The surface that this 64-residue minibinder covered on phospholipase A1 from Klebsiella pneumoniae was a run of β-strand rich in nonpolar residues, bordered by loops carrying charged ones. All structures and outcomes described here were computed predictions, with no experiment to confirm them.

Target sequence: MGFATDYQFAGWTLRDIEMGYNHDSNGRSDPTSRSWNRLYARLMAQNGNWLVEVKPWYVVGNTDDNPDITKYMGYYRLKVGYQLGEAILSAQGQYNWNTGYGGAELGVSYPITKHVRAYTQIYSGYGESLIDYNFNQTRVGVGLMLNDLF

Starting binder: EILHLLFQMSWPPNPKIPLPEGFAEFRRRAREVLDAVEAGVDPEPLPGEEELGGYRFRTIVERR

Predicted structure:
């Protein structure tokens, strides 16, 4: 459940507050099946061309396929965006201050149609995907981003 | 909802894994998504990921 707001503090406008439950899985069969469930909050604020989002979570339910997932994924994700003309620069990641594990993504997107953006990224560290939650790597990627279609 | 169609590879690249085949598959999937959008039809791939050689294809759906 989420709702928009216009609350302001120190030049930032809080745009979105969301709270909910998330089930995330990689859709694979054993032994590569991974899943976890979280209660989460998501707060997003803007200041000029800057966007900041924080998504803290609390793991609930069964983690039998990946019982140490919090060791690598921590308890929150931070995302920072910057609008540079029609391009959007982004950085996001997580870091578990208790264990020292983390991962980060840098990305750039650019509109190619009204509803579609081209996107490129580099990810380094842990947690690039569920299967690699406990694996340190660097990956590069290209893709498409679509807005909500309705 | 924001749909991400993402084609990834390890860095540094594995020279034994041919890049043209991976990119051809990405191009095919991207065309299907673009055609669906032009037709006003939701492209409804399930969230998930696949490995094809040294390449990974991911479909991520974010709710907004």
């Amino acid at each position: 459940m989420g709702f928009a707001t216009d609350y302001q503090f120190a030049g930032w406008t809080l745009r979105d507050i969301e709270m909910g439950y998330n089930h995330d899985s990689n859709g694979r069969s054993d032994p590569t099946s991974r899943s976890w469930n979280r209660l989460y909050a998501r707060l997003m604020a803007q200041n000029g061309n800057w966007l900041v989002e924080v998504k803290p979570w609390y793991v609930v339910g069964n983690t039998d396929d990946n019982p140490d997932i919090t060791k690598y994924m921590g308890y929150y994700r931070l995302k920072v965006g910057y609008q540079l003309g029609e391009a959007i620069l982004s950085a996001q990641g997580q870091y578990n201050w208790n264990t020292g594990y983390g991962g980060a993504e840098l990305g750039v997107s650019y509109p190619i149609t009204k509803h579609v953006r081209a996107y490129t990224q580099i990810y380094s560290g842990y947690g690039e995907s569920l299967i690699d939650y406990n694996f340190n790597q660097t990956r590069v990627g290209v893709g498409l981003m679509l807005n909500d279609l309705f | 909802e924001i749909l991400h169609l993402l084609f990834q590879m390890s860095w540094p690249p594995n020279p034994k894994i041919p890049l043209p085949e991976g990119f051809a598959e990405f191009r095919r999937r991207a065309r299907e998504v673009l055609d669906a959008v032009e037709a006003g039809v939701d492209p409804e791939p399930l969230p998930g990921e696949e490995e094809l050689g040294g390449y990974r294809f991911r479909t991520i759906v974010e709710r907004r």

In the starting model, the binder's first strand paired with the target: binder L3, L5, F7, M9 and W11 made backbone hydrogen bonds to target L146, L144, V142, V140 and T138, respectively. A binder helix covered nearby nonpolar side chains, and the second and third strands reached the charged loops. Each round made one or more swaps in the incumbent, the best binder so far.

Round 1 swapped P to L at position 47, a loop residue with no lasting target contact. The variant showed poorer predicted binding and could not be placed reliably on the target. The contacts did not explain this, though proline's rigidity may have helped shape the loop.

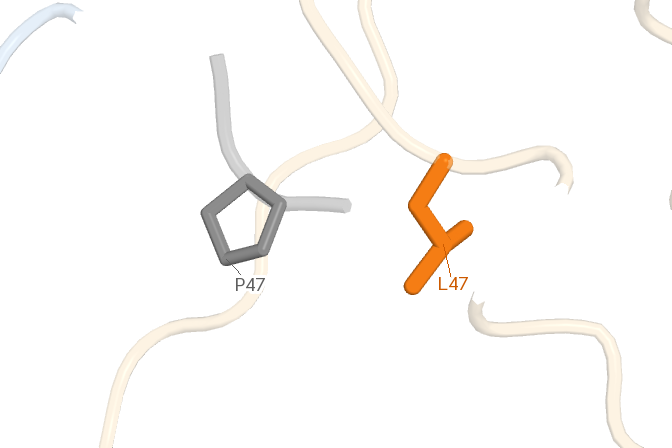
P to L at position 47, with no target residue near enough to draw; close-ups show old side chains in gray, new ones in orange and target residues in blue. Dashes in these pictures mark polar contacts in a single prediction; the text counts only contacts that most of the models share.

Round 2 swapped H to E at position 4, R to H at 58 and R to W at 64. H4 had rested against target M145, R58 had bonded to target E128 through both backbone and side chain, and R64 had grazed target D16, R42 and M44. The variant was expected to bind more weakly than the incumbent. Its placement was uncertain; a lost salt bridge to E128 was one possible contributor.

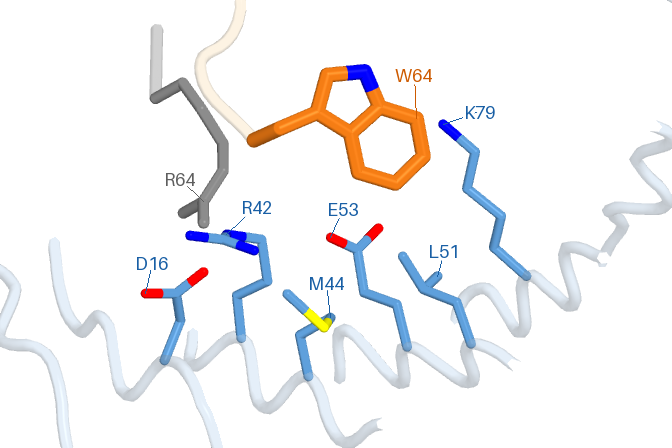
R to W at position 64, with target D16, R42 and M44.

Round 3 swapped F to L at position 7, Q to L at 8 and E to R at 49. F7 had paired with target V142, Q8 had hydrogen-bonded to target Q121 and E128, and E49 had formed a salt bridge with target R28. The prediction was for less tight binding than the incumbent's. The binder strand slid by two residues, pairing L7 with target L144 and costing L3 and H4 their contacts. Binder L8 took L6's former place by target Y119 and Q121, suggesting that polar Q8 had helped set the strand's register.

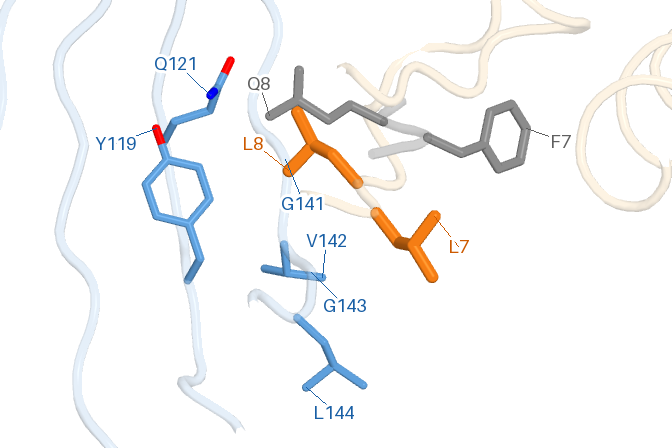
F to L at position 7 and Q to L at 8, with target Y119, Q121, V142 and L144.

Round 4 swapped F to I at position 7, Q to H at 8 and R to N at 58. F7 had lain against target V142, while Q8 and R58 had both engaged target E128. These swaps presumably made the binder far inferior to the incumbent in predicted binding. No dependable complex emerged, perhaps because both of those links to E128 were altered at once.

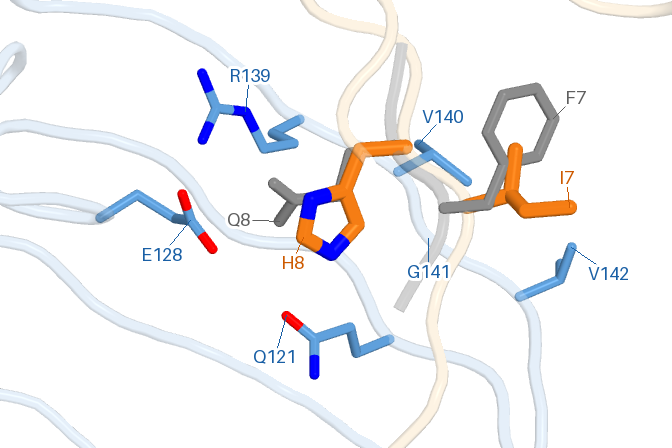
F to I at position 7 and Q to H at 8, with target Q121, E128 and V142.

Round 5 swapped V to P at position 61, a third-strand residue without a consistent target partner. The variant showed poorer modelled binding, and its position on the target was unresolved. Proline lacks a backbone NH and may have disturbed the strand in this sequence context.

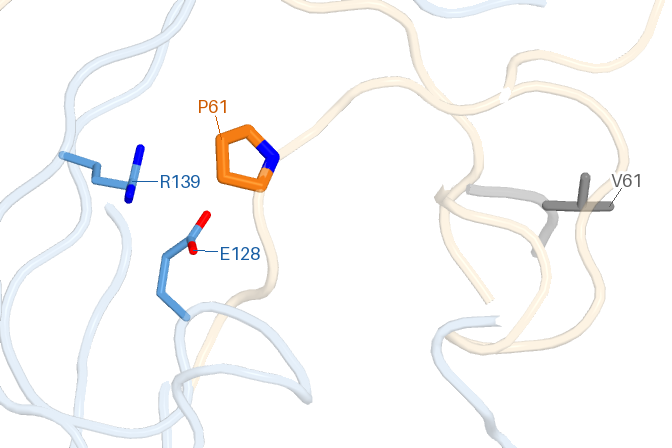
V to P at position 61, with target E128 and R139.

Round 6 swapped R to F at position 56. This third-strand arginine had formed salt bridges with target E128 and D132, hydrogen-bonded to S129 and leaned on R139 despite their like charges. Weaker binding than the incumbent's was expected. F56 found no lasting partner, and the binder shifted, breaking the bond from its Q8 to target Q121. A nonpolar ring was probably no substitute for a positive hydrogen-bond donor at this acidic loop.

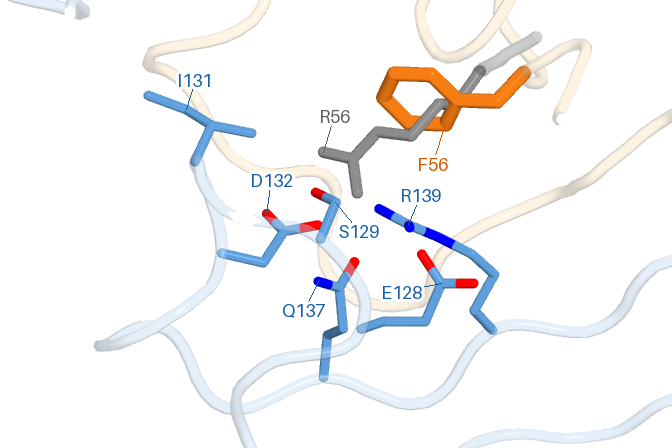
R to F at position 56, with target E128, S129, D132 and R139.

Round 7 swapped S to T at position 10, P to D at 43 and E to D at 49. S10 had brushed target T138 and R139, P43 had sat against target L146, and E49 had paired with target R28. The variant was predicted to bind far less tightly than the incumbent and had no trustworthy placement. A charge beside L146 or a shorter reach toward R28 could have contributed.

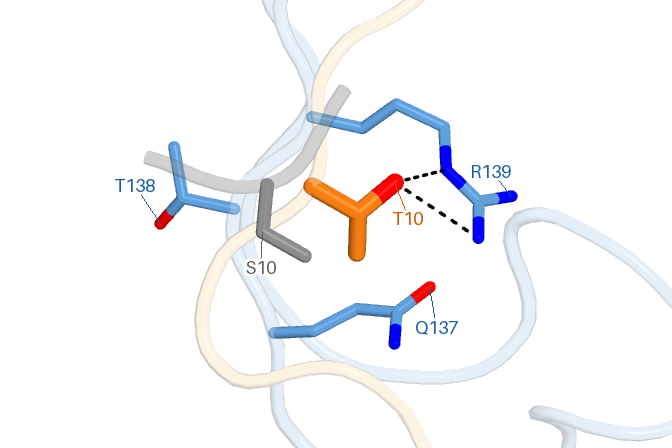
S to T at position 10, with target Q137, T138 and R139.

Round 8 swapped E to Q at position 49, R to M at 56 and R to G at 58. The old residues had supplied the salt bridges to target R28, E128 and D132. In modelled binding, the swaps left the binder inferior to the incumbent. The complex was poorly defined, plausibly because the neutral replacements no longer complemented the charged loops.

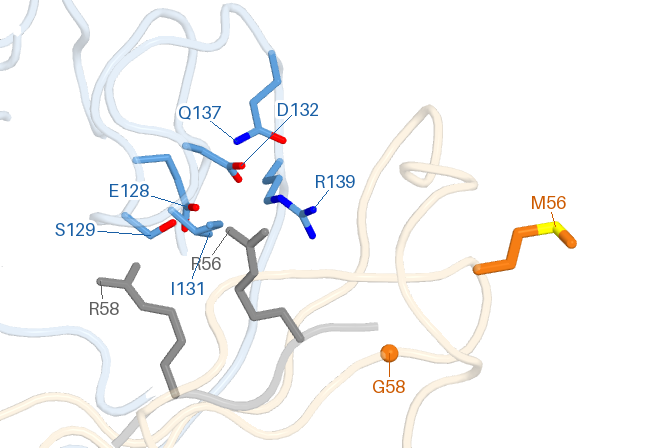
R to M at position 56 and R to G at 58, with target E128, S129 and D132.

Round 9 swapped V to F at position 33, where the helix had touched target L146. The variant showed poorer computed binding. F33 spread across target L144, M145 and L146, but binder L6 lost its packing with target G141 and V142, as did binder M9 with target V140. The larger ring seemed to gain its contacts at the first strand's expense.

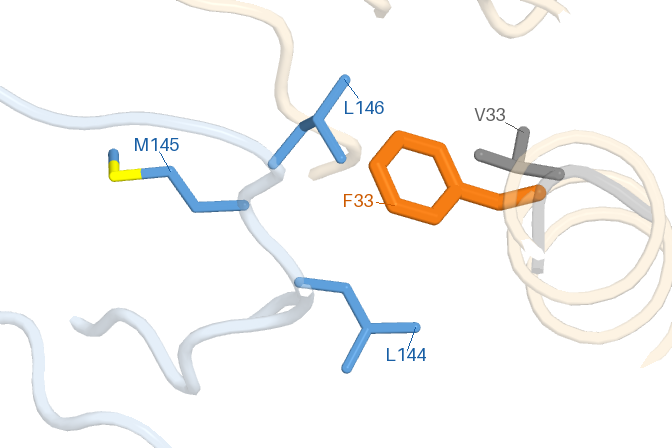
V to F at position 33, with target L144, M145 and L146.

Round 10 swapped H to Y at position 4, S to P at 10 and E to D at 50. H4 had contacted target M145, S10 had skimmed target T138 and R139, and E50 had lacked a regular partner. The variant was expected to bind about as tightly as the incumbent, which stayed in place. Y4 kept M145 and added target Y119, while binder V33 lost target L146, so gains and losses may have cancelled.

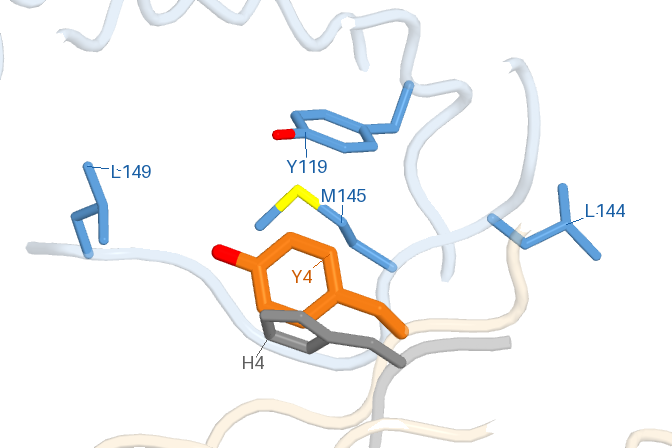
H to Y at position 4, with target Y119 and M145.

Round 11 swapped F to D at position 26, V to E at 37 and R to D at 58. F26 had covered target V142 and G143, V37 had met target H115 and L146, and R58 had held target E128. Predicted binding was much less tight than the incumbent's, with no credible bound arrangement. Carboxylates facing a largely nonpolar patch, plus another near acidic E128, were the likely trouble.

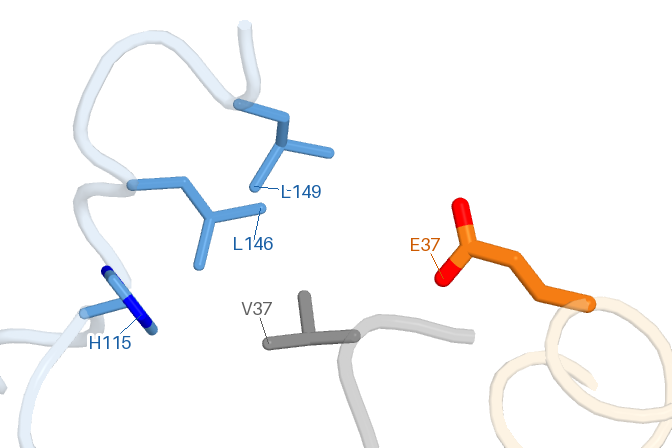
V to E at position 37, with target H115, L146 and L149.

Round 12 swapped A to M at position 30, P to A at 43 and R to Y at 56. A30 had just reached target L144, P43 had touched target L146, and R56 had bridged target E128 and D132. The swaps presumably made the binder far inferior to the incumbent in computed binding. Its placement was unreliable. Losing R56 probably hurt, as in round 6, though the other swaps may have added to the damage.

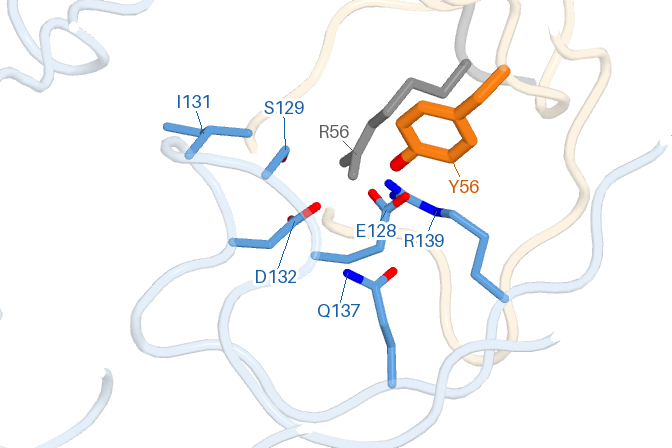
R to Y at position 56, with target E128, D132 and R139.

Round 13 swapped F to L at position 7, R to E at 63 and R to H at 64. F7 had rested on target V142, while the tail arginines had made only glancing contacts, including with target E18 and D16. The variant showed much poorer predicted binding and no well-defined complex. A less positive tail may have suited those acidic residues poorly, but its effect could not be separated from that of L7.

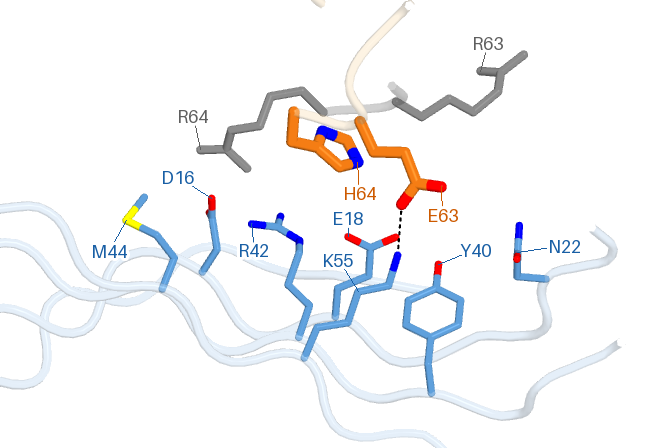
R to E at position 63 and R to H at 64, with target D16, E18, R42 and M44.

Round 14 swapped P to L at position 47, E to D at 50 and V to P at 61. None of the old residues had held a steady contact. The variant was expected to bind more tightly and became the incumbent. The binder shifted, L47 settled against target L146, and binder L3 and S10 gained hydrogen bonds to target N147 and Q137, respectively. D50 and P61 had no lasting target partners. L47 and P61 had each lost alone, and D50 had been part of a tie, so the gain apparently depended on the combination.

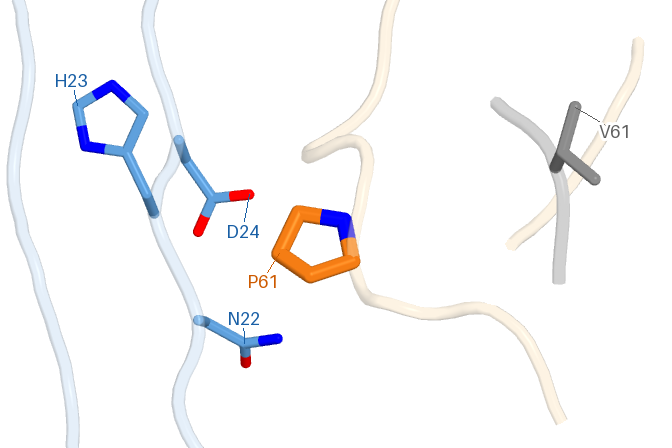
V to P at position 61, with target N22, H23 and D24.

Round 15 swapped G to A at position 22, a helix residue with no regular target contact. The variant was predicted to bind more tightly than the incumbent and replaced it. A22 had no target partner either, but the binder moved again, restoring the bond from its Q8 to target Q121 and bringing its M9 against target V140. Alanine favors helices more than glycine does, so the benefit may have come through a steadier fold.

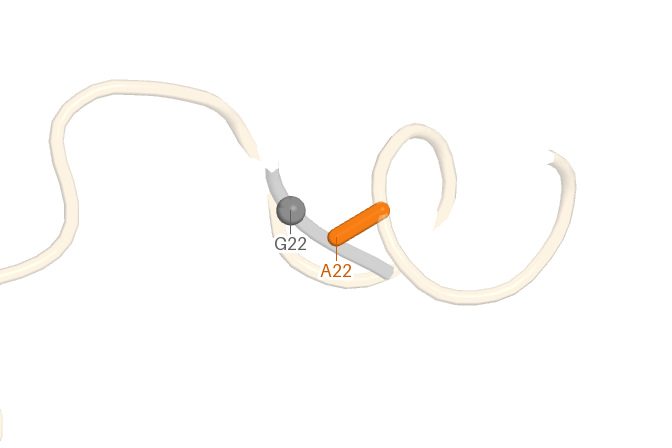
G to A at position 22, with no target residue close enough to show.

Round 16 swapped F to D at position 7, E to D at 49 and R to K at 64. F7 had lain on target V142, E49 had now only skimmed target N26, R28 and S129, and R64 had brushed target E18 and K55. In predicted binding, these swaps made the binder far inferior to the incumbent. It could not be positioned with confidence; an aspartate facing nonpolar V142 was a plausible cause, though not an isolated one.

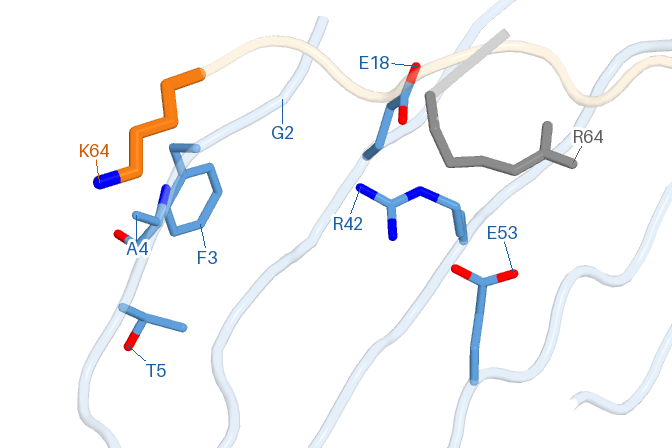
R to K at position 64, with target E18, R42 and E53 among the residues drawn.

Round 17 swapped F to V at position 7, V to L at 37 and R to N at 63. F7 had both paired with and leaned on target V142, V37 had by now lost steady contact, and R63 had grazed target K55. The variant showed better modelled binding and became the incumbent. V7 kept the backbone bond, L37 reached target L149 and F150, and N63 touched the target only lightly. Binder F26 also gained contact with target G143 and L144. Wider nonpolar coverage and valine's preference for strands may both have helped.

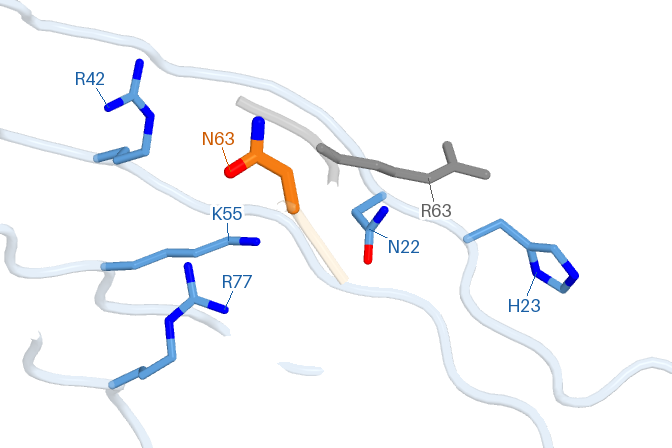
R to N at position 63, with target N22, K55 and R77.

Round 18 swapped L to Y at position 3, L to E at 34 and R to H at 58. L3 had paired with target L146, L34 had rested against it, and R58 had engaged target E128 and S129. The variant was expected to bind about as tightly as the incumbent and was not carried forward. Y3 kept the backbone bond, E34 only grazed L146, and H58 hydrogen-bonded to E128 while staying against S129. Those surviving links may have sufficed, along with a regained contact between binder V33 and target L146.

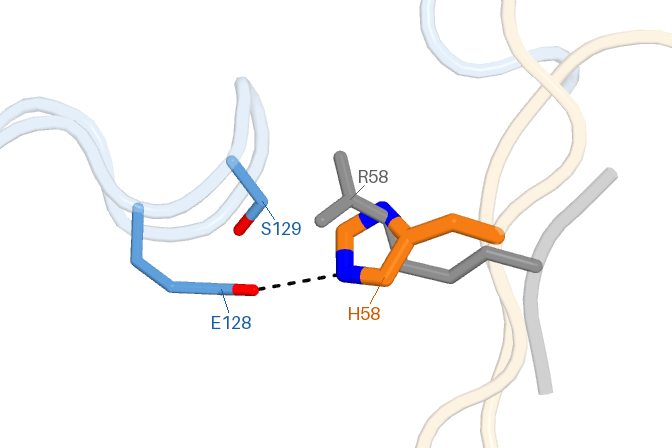
R to H at position 58, with target E128 and S129.

The best design overall came from round 17 and was predicted to bind far better than the start, with a confidently modelled interface. It carried L47, D50 and P61 from round 14, A22 from round 15, and V7, L37 and N63 from round 17.

Final binder: EILHLLVQMSWPPNPKIPLPEAFAEFRRRAREVLDALEAGVDPEPLLGEDELGGYRFRTIPENR

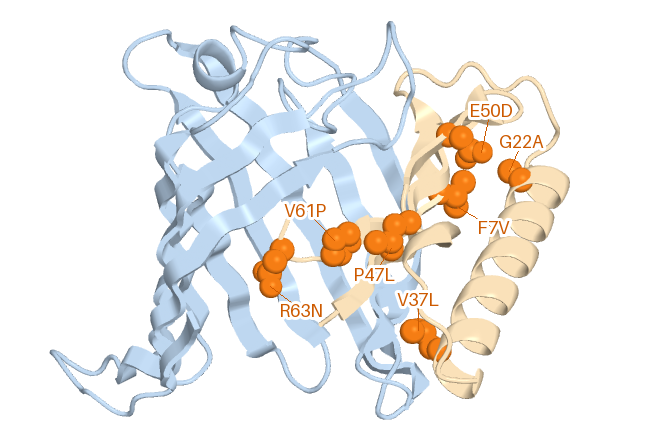
The whole final complex, with the target pale blue, the binder pale orange and side chains that differ from the start as orange spheres.

The predictions favored a binder whose positions 3, 5, 7, 9 and 11 paired backbone to backbone with the target from L146 to T138. Nonpolar side chains suited binder positions 5, 6, 7 and 9, with valine sufficient at 7, while position 8 appeared to want a polar residue able to bond to target Q121 and E128. On the helix, the favored arrangement put binder F26, L34 and L37 over target L144, L146, L149 and F150, with alanine preferred to glycine at 22.

At the charged loops, the predictions favored binder R56 facing target E128 and D132, a hydrogen-bond donor at binder position 58 for E128, and binder E49 opposite target R28. They disfavored aromatic rings at 56, phenylalanine at 33 and removing the salt bridges together. Acidic residues at 7, 26, 37 and 43 appeared only in combinations that fared far worse, although a variant with glutamate at 34 held level. Swaps that lost alone were still worth trying together, since their predicted value depended on the rest of the binder.